Designing a nanobody against a bacterial 4-hydroxybenzoyl-CoA thioesterase

A protein surface that mixes hydrophobic and charged groups poses a chemical problem: a binder must cover the former without stripping water from the latter and leaving them unpaired. This site on bacterial 4-hydroxybenzoyl-CoA thioesterase is such a surface, with aromatic, aliphatic and lysine side chains on strands beside an acidic loop.

The target sequence is: MFKINMQVRDYECDLQGIVNNAVYMNYLEHARHEFLLDNNVNFVELSQQGIDLVVVKAEIEFKKSLKPADKFYVTILAKLDGRVRMKFIQNIFLEDGTLIVSATITGVVTKNGRPIKPNLGFL

The starting nanobody is: QVQLQESGGGLVQSGGSLRLSCAASRNNSDIFVMGWYRQAPGNQRELVASIFFGGSTYYVDSVKGRFTISRDIAENTVYLQMNSLNPEDTAVYYCKGKVQTEYGVYDYWGKGTQVTVSS

A model of the two together, with the target as the first chain:
Amino acid sequence: MFKINMQVRDYECDLQGIVNNAVYMNYLEHARHEFLLDNNVNFVELSQQGIDLVVVKAEIEFKKSLKPADKFYVTILAKLDGRVRMKFIQNIFLEDGTLIVSATITGVVTKNGRPIKPNLGFL
Amino acid sequence: QVQLQESGGGLVQSGGSLRLSCAASRNNSDIFVMGWYRQAPGNQRELVASIFFGGSTYYVDSVKGRFTISRDIAENTVYLQMNSLNPEDTAVYYCKGKVQTEYGVYDYWGKGTQVTVSS
Repeated sequence: MFKINMQVRDYECDLQGIVNNAVYMNYLEHARHEFLLDNNVNFVELSQQGIDLVVVKAEIEFKKSLKPADKFYVTILAKLDGRVRMKFIQNIFLEDGTLIVSATITGVVTKNGRPIKPNLGFL
Repeated sequence: QVQLQESGGGLVQSGGSLRLSCAASRNNSDIFVMGWYRQAPGNQRELVASIFFGGSTYYVDSVKGRFTISRDIAENTVYLQMNSLNPEDTAVYYCKGKVQTEYGVYDYWGKGTQVTVSS
């Protein structure tokens, strides 16, 4: 189980004073990037070799809203999904444990645009 | 299923200390955060402190500097050391564990242990 702490920034909020729904995708992506680095996988470097992680599906349930200056954490559980897909089960919680977002992100590892079996060492 | 059992509650004088324990018995493998909550009569249950099994901790402001959450990984037990207690700390204290699976997030609660701080 991976966890990263984050905080809402003022510019991420809409006119109603809550985080815009699209911004949650950015939180989830940042968490995936840090998770992969923590597992010695750097897609900036791999992309230079033609190896990319492509998100092909995002399933997101918005349960509650984040507000300006809220501190939260994102959790990640990663698994294989068939021969070429990966799933990232991600949740966003307030520091007090309140569930904010429940998400499943499906990715495919490609080499030169062609799907390959993910051999990332941590699955 | 995760089962949580609190112990260590009781009656203590103002200024005193207590140590609460929360033992996870059976099926403990996937709890990623453990927390202590409390509920005084007429109030909502509120978070007091939590510990992520990577070691990071969180405290509400009203207990910072007085309470310390810790864990014993080998014993699957989380502790709440409560120092400098005052009558406002009187409540039922509950342990909660969170489990994250591919099917969802599940909360498991203990049955609670009474802490009473006399003046």

All structures and outcomes below come from computation, and none has been checked by experiment. Residues are numbered sequentially along each chain, not by an antibody scheme. Each variant is built on and compared with the current lead, initially the starting nanobody.

Variant 1. The CDR3 swap Q100L ranks worse than the current lead. The binder's Gln100 rests against target Met1 and hydrogen-bonds to Thr75, Asn91 and the backbone of Ile89. With leucine, the nanobody cannot be placed reliably on the target. Leucine is similar in size but has no amide, so the loss of hydrogen bonding is a likely cause.

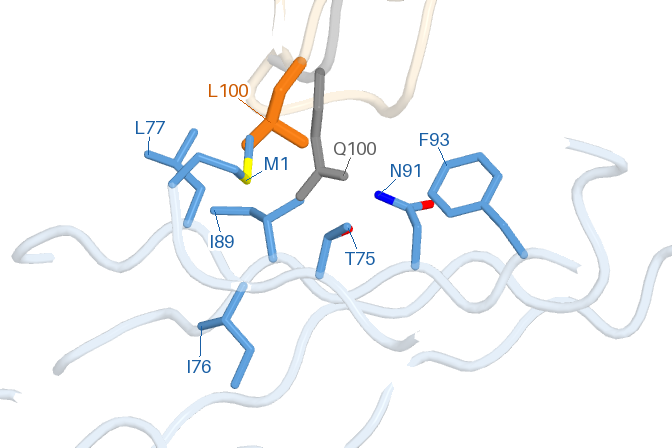
Q100L is overlaid on the earlier pose, with the old side chain gray, the new one orange and target residues, including Thr75, Ile89 and Asn91, blue. Here and below, any dashes link polar atoms that lie close in one sampled model; the discussion ignores those that don't recur across predictions.

Variant 2. T101I, next along CDR3, is predicted to impair binding. The binder's Thr101 only grazes target Leu77 and Ile89, and the isoleucine version has no dependable binding geometry. Such light contacts do not explain the result, but hydrophobic neighbors are evidently no guarantee that a more hydrophobic side chain helps.

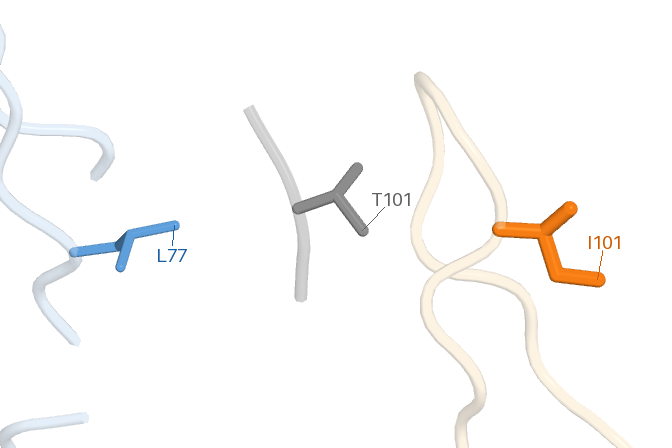
T101I is overlaid on the earlier pose beside target Leu77.

Variant 3. K98D reverses a charge in CDR3 and ranks worse. The binder's Lys98 lies against target Phe93 and Gly97 and hydrogen-bonds to the Gly97 backbone, whereas aspartate leaves the pose uncertain. A carboxylate cannot donate that bond and may be repelled by the target's nearby Glu95 and Asp96.

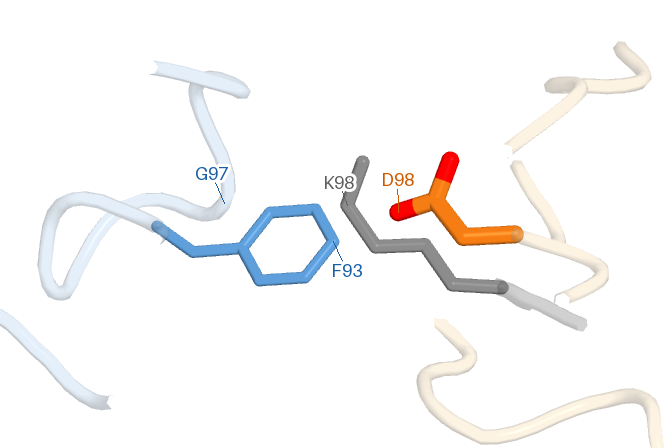
K98D is shown with target Phe93 and Gly97.

Variant 4. G104D, also in CDR3, ranks far better and becomes the current lead. Neither glycine nor aspartate keeps a lasting contact with the target, but their neighbors rearrange. Binder Tyr103 gains a hydrogen bond to target Lys87 and contact with Ile89. Binder Gln100 now meets target Leu77, giving up its bonds to Thr75 and the Ile89 backbone, while binder Phe32 leaves Thr75. The benefit seems indirect: replacing a flexible glycine may favor a different loop shape.

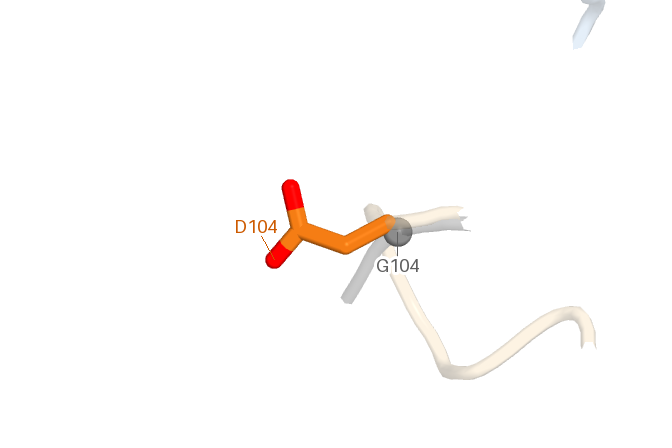
G104D is shown with no target residue near enough to draw.

Variant 5. In CDR1, F32V is predicted to improve binding greatly and is carried forward. Valine touches target Met1 and Phe93 just as phenylalanine does, but the nanobody shifts its position. Binder Ser50 gains a hydrogen bond to the backbone of target Asp96, and binder Phe52 settles onto target Phe93 and Gly97. In exchange, binder Tyr37 loses its bond to the Asp96 backbone, and binder Lys98 loses its hold on Phe93 and the Gly97 backbone. The smaller side chain plausibly lets CDR2 seat more closely.

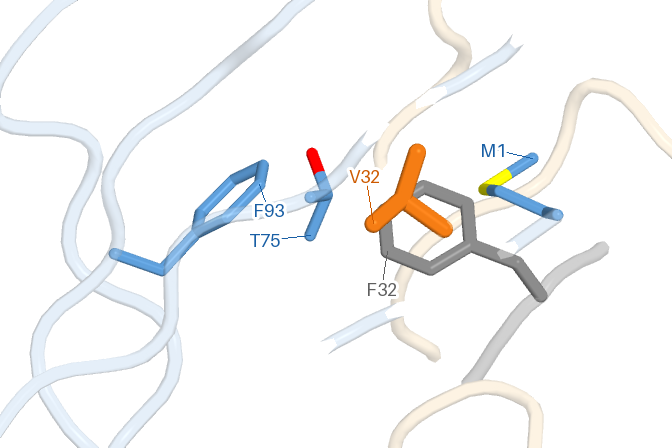
F32V is shown with target Met1, Thr75 and Phe93.

Variant 6. G54D in CDR2 and V105L in CDR3 together rank better, and both join the current lead. Where glycine has no stable contact, Asp54 lies against target Lys3 and forms a salt bridge with it. Leu105 keeps valine's target partners, Asn91, Phe93 and Leu99. Elsewhere, binder Gln100 trades target Ile89 for Met1, and binder Tyr103 gains packing against target Lys87 and Ile89. Binder Phe53 leaves target Thr75, and binder Glu102 loses a salt bridge to Lys87. Either charge pairing or fuller hydrophobic packing could account for the gain, and this variant cannot separate them.

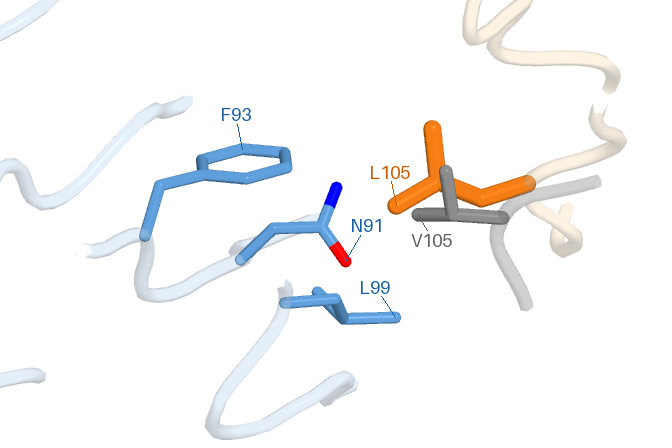
V105L is shown with target Asn91, Phe93 and Leu99.

Variant 7. The CDR2 swap Y58I ranks far worse. The binder's Tyr58 lies against target Glu95 and Asp96, and with isoleucine no convincing arrangement of the complex emerges. A short, branched side chain probably cannot cover this loop as a broad ring does.

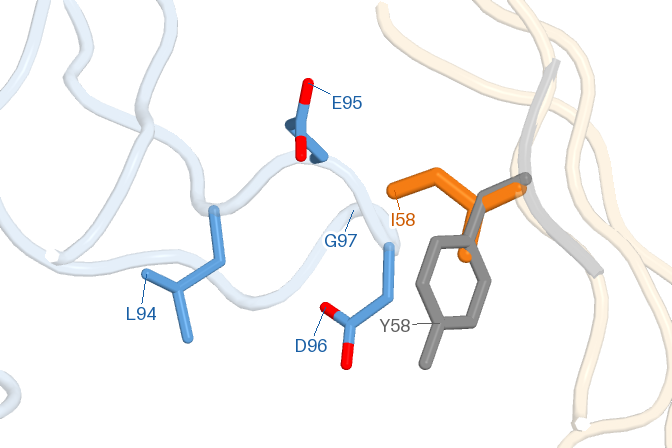
Y58I is overlaid on the earlier pose near target Leu94, Glu95, Asp96 and Gly97.

Variant 8. Y58K, at the same position, is predicted to destabilize the complex severely. Despite its complementary charge, lysine only brushes target Glu95 and Asp96. Binder Lys98 regains target Phe93, but binder Val32, Val33 and Leu47 lose target Phe93, Gly97 and Asp96, respectively. Attraction to a flexible lysine appears to be a poor substitute for the packing of the tyrosine ring.

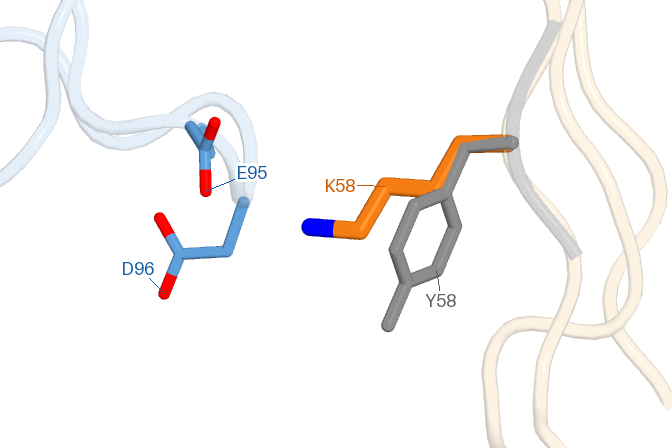
Y58K is shown near target Glu95 and Asp96, with the old binder overlaid on the new pose.

Variant 9. Combining F53V and Y58H in CDR2 is predicted to impair binding. The binder's Phe53 contacts target Met1 and Lys3, whereas valine scarcely reaches Met1. Histidine preserves tyrosine's contacts with target Glu95 and Asp96, though binder Val33 loses target Gly97 and binder Ser56 loses target Tyr73. The setback is milder than with isoleucine or lysine at 58, consistent with a preference for a ring there, but it cannot be assigned to either swap alone.

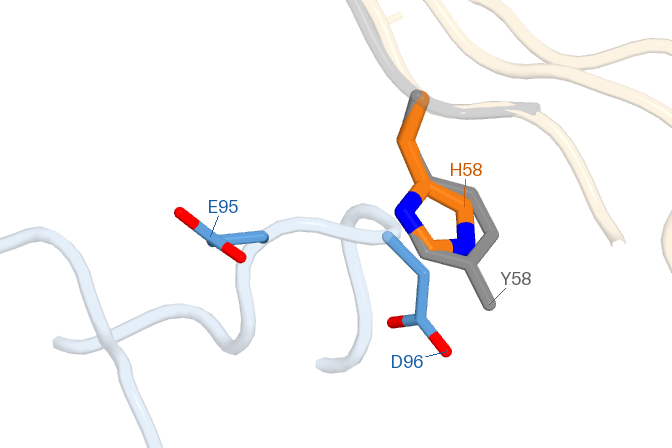
Y58H is shown with target Glu95 and Asp96.

Variant 10. L105F in CDR3 ranks far worse. Phenylalanine meets the same target residues as leucine: Asn91, Phe93 and Leu99. However, binder Gln100 loses both its contact with target Met1 and its hydrogen bond to Asn91, and binder Tyr103 comes off target Lys87. The bulkier ring may keep its own partners at the cost of displacing the rest of the loop.

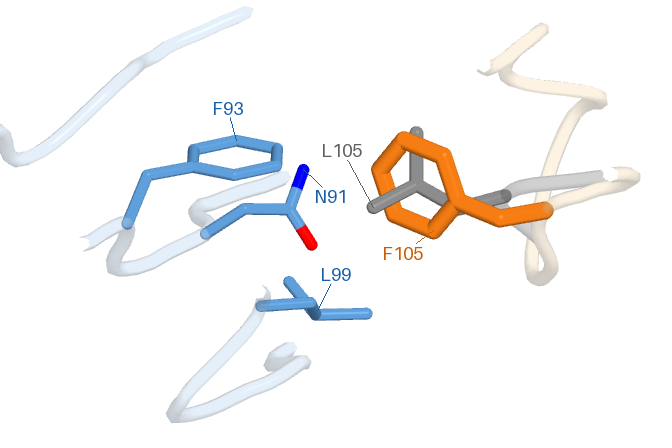
L105F is shown with target Asn91, Phe93 and Leu99.

Variant 11. L105I leaves predicted binding essentially unchanged, so the current lead keeps leucine. Isoleucine retains target Phe93 but not Asn91 or Leu99, and binder Ser56 loses target Tyr73. Together with the phenylalanine result, this suggests that moderate aliphatic size matters more here than preserving every contact.

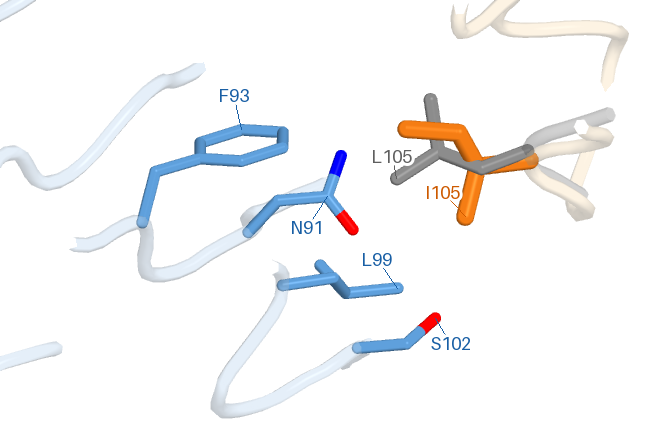
L105I is shown with target Asn91, Phe93, Leu99 and Ser102.

Variant 12. F52M in CDR2 with E102M in CDR3 is predicted to destabilize the complex greatly. Met52 keeps target Lys3 and Tyr73 but lacks phenylalanine's contacts with Phe93 and Gly97. Met102 rests on target Lys79, where glutamate only skims Lys79 and Ile89. Binder Ser50 also loses its bond to the target Asp96 backbone, and binder Val33 and Ser56 lose target Gly97 and Tyr73. Removing a ring that spans strands and loop is a plausible cause, although removing a negative charge near a lysine may contribute.

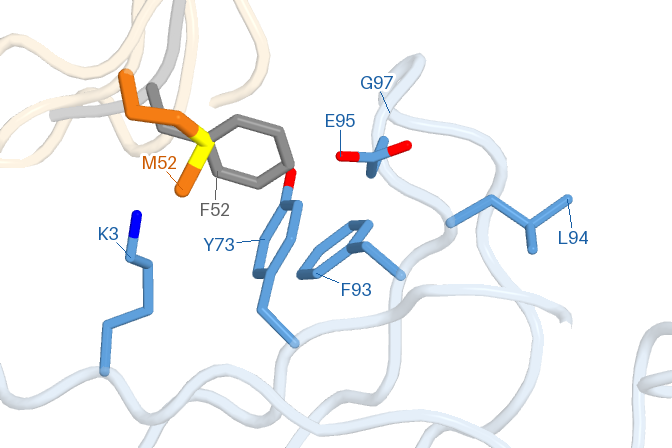
F52M is shown with target residues including Lys3, Tyr73, Phe93 and Gly97.

Variant 13. With S50D in CDR2, the design ranks far worse. The binder's Ser50 hydrogen-bonds to the backbone of target Asp96, while the aspartate version finds no well-defined placement. A larger, negatively charged group probably fits badly so close to the acidic loop.

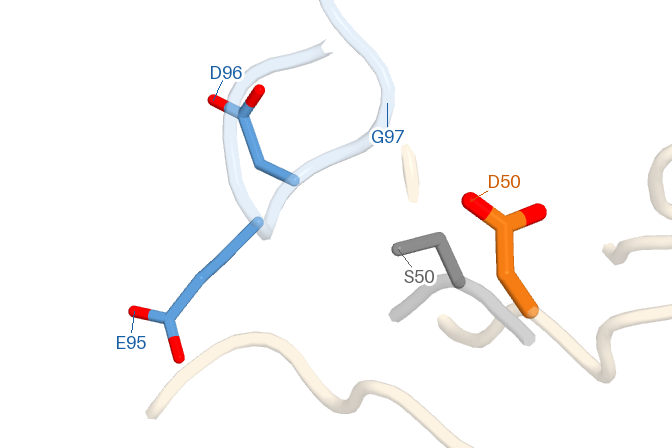
S50D is shown with target Glu95, Asp96 and Gly97.

Variant 14. K98S in CDR3 ranks about level with the current lead and is not adopted. By now the binder's Lys98 makes only glancing contact with target Phe93, Gly97 and Leu99, and serine makes none that persists. Binder Val33, Ser56 and Leu105 lose target Gly97, Tyr73 and Asn91, respectively, at no evident cost. The lysine seems to contribute little in this pose.

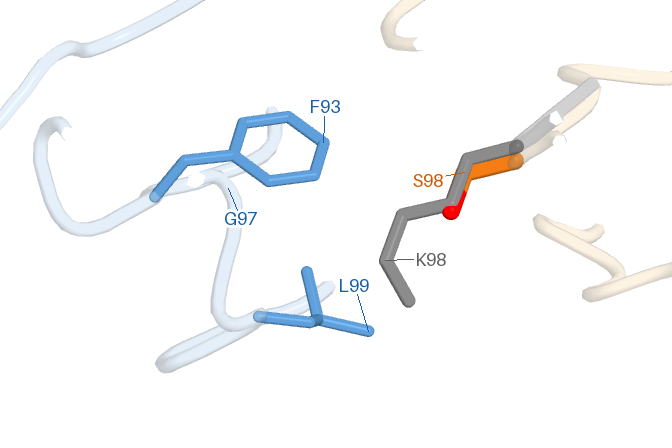
K98S is shown with target Phe93, Gly97 and Leu99.

Variant 15. K98T has a roughly neutral effect on predicted binding, and lysine stays. Of lysine's light contacts, threonine retains only target Phe93, and binder Ser56 again loses target Tyr73. Small neutral side chains appear acceptable here. The earlier aspartate differs in both its charge and its parent design, so either could explain the contrast.

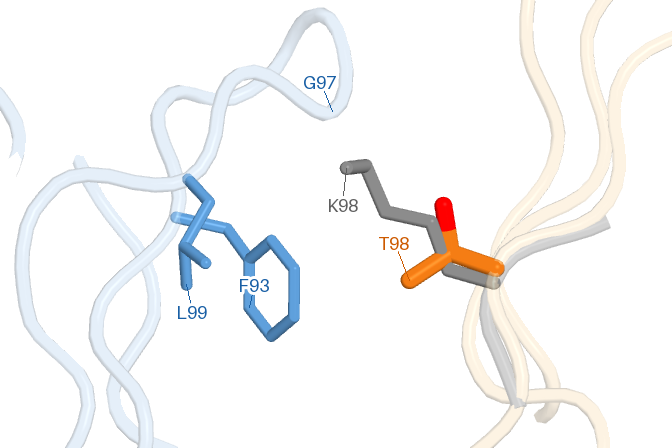
K98T is shown with target Phe93, Gly97 and Leu99.

The best design overall is variant 6, which carries F32V, G54D, G104D and V105L. It ranks far better than the starting nanobody, and its interface is predicted with confidence.

Its sequence is: QVQLQESGGGLVQSGGSLRLSCAASRNNSDIVVMGWYRQAPGNQRELVASIFFDGSTYYVDSVKGRFTISRDIAENTVYLQMNSLNPEDTAVYYCKGKVQTEYDLYDYWGKGTQVTVSS

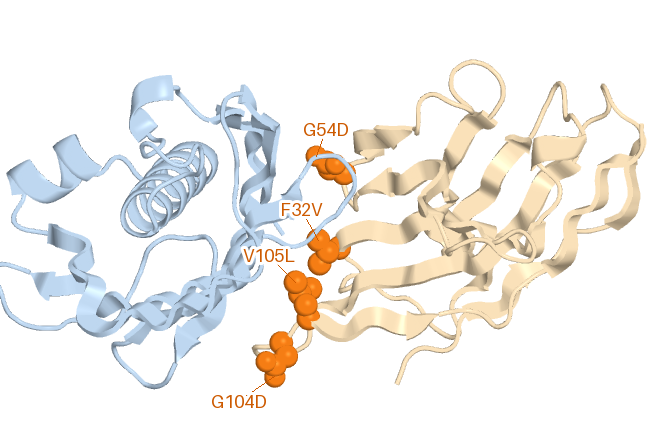
The final complex is shown with the target pale blue, the binder pale orange and the side chains that differ from the start as orange spheres.

The predictions favor a binder that covers target Phe93 and the neighboring acidic loop, with CDR2 supplying much of the interface. There they favor aromatic rings: Phe52 across target Lys3, Tyr73, Phe93 and Gly97, Phe53 against target Met1 and Lys3, and Tyr58 along target Glu95 and Asp96. Small polar residues complete the fit, with binder Ser50 bonding to the Asp96 backbone and binder Asp54 and Ser56 pairing with Lys3. The evidence is firmest for positions 50 and 58, since 52, 53 and 54 change only alongside other swaps and 56 is never varied.

In the other binder loops, the predictions favor a compact valine at 32, a glutamine at 100 that bonds to target Asn91, aspartate over glycine at 104, and leucine or isoleucine at 105. Binder Tyr103 covers target Lys87, Ile89 and Thr104, while binder position 98 accepts lysine, serine or threonine. The predictions argue against aspartate at 50 or 98 near the acidic loop, phenylalanine at 32 or 105, leucine at 100, isoleucine at 101, and giving up the ring at 58, even for a complementary charge.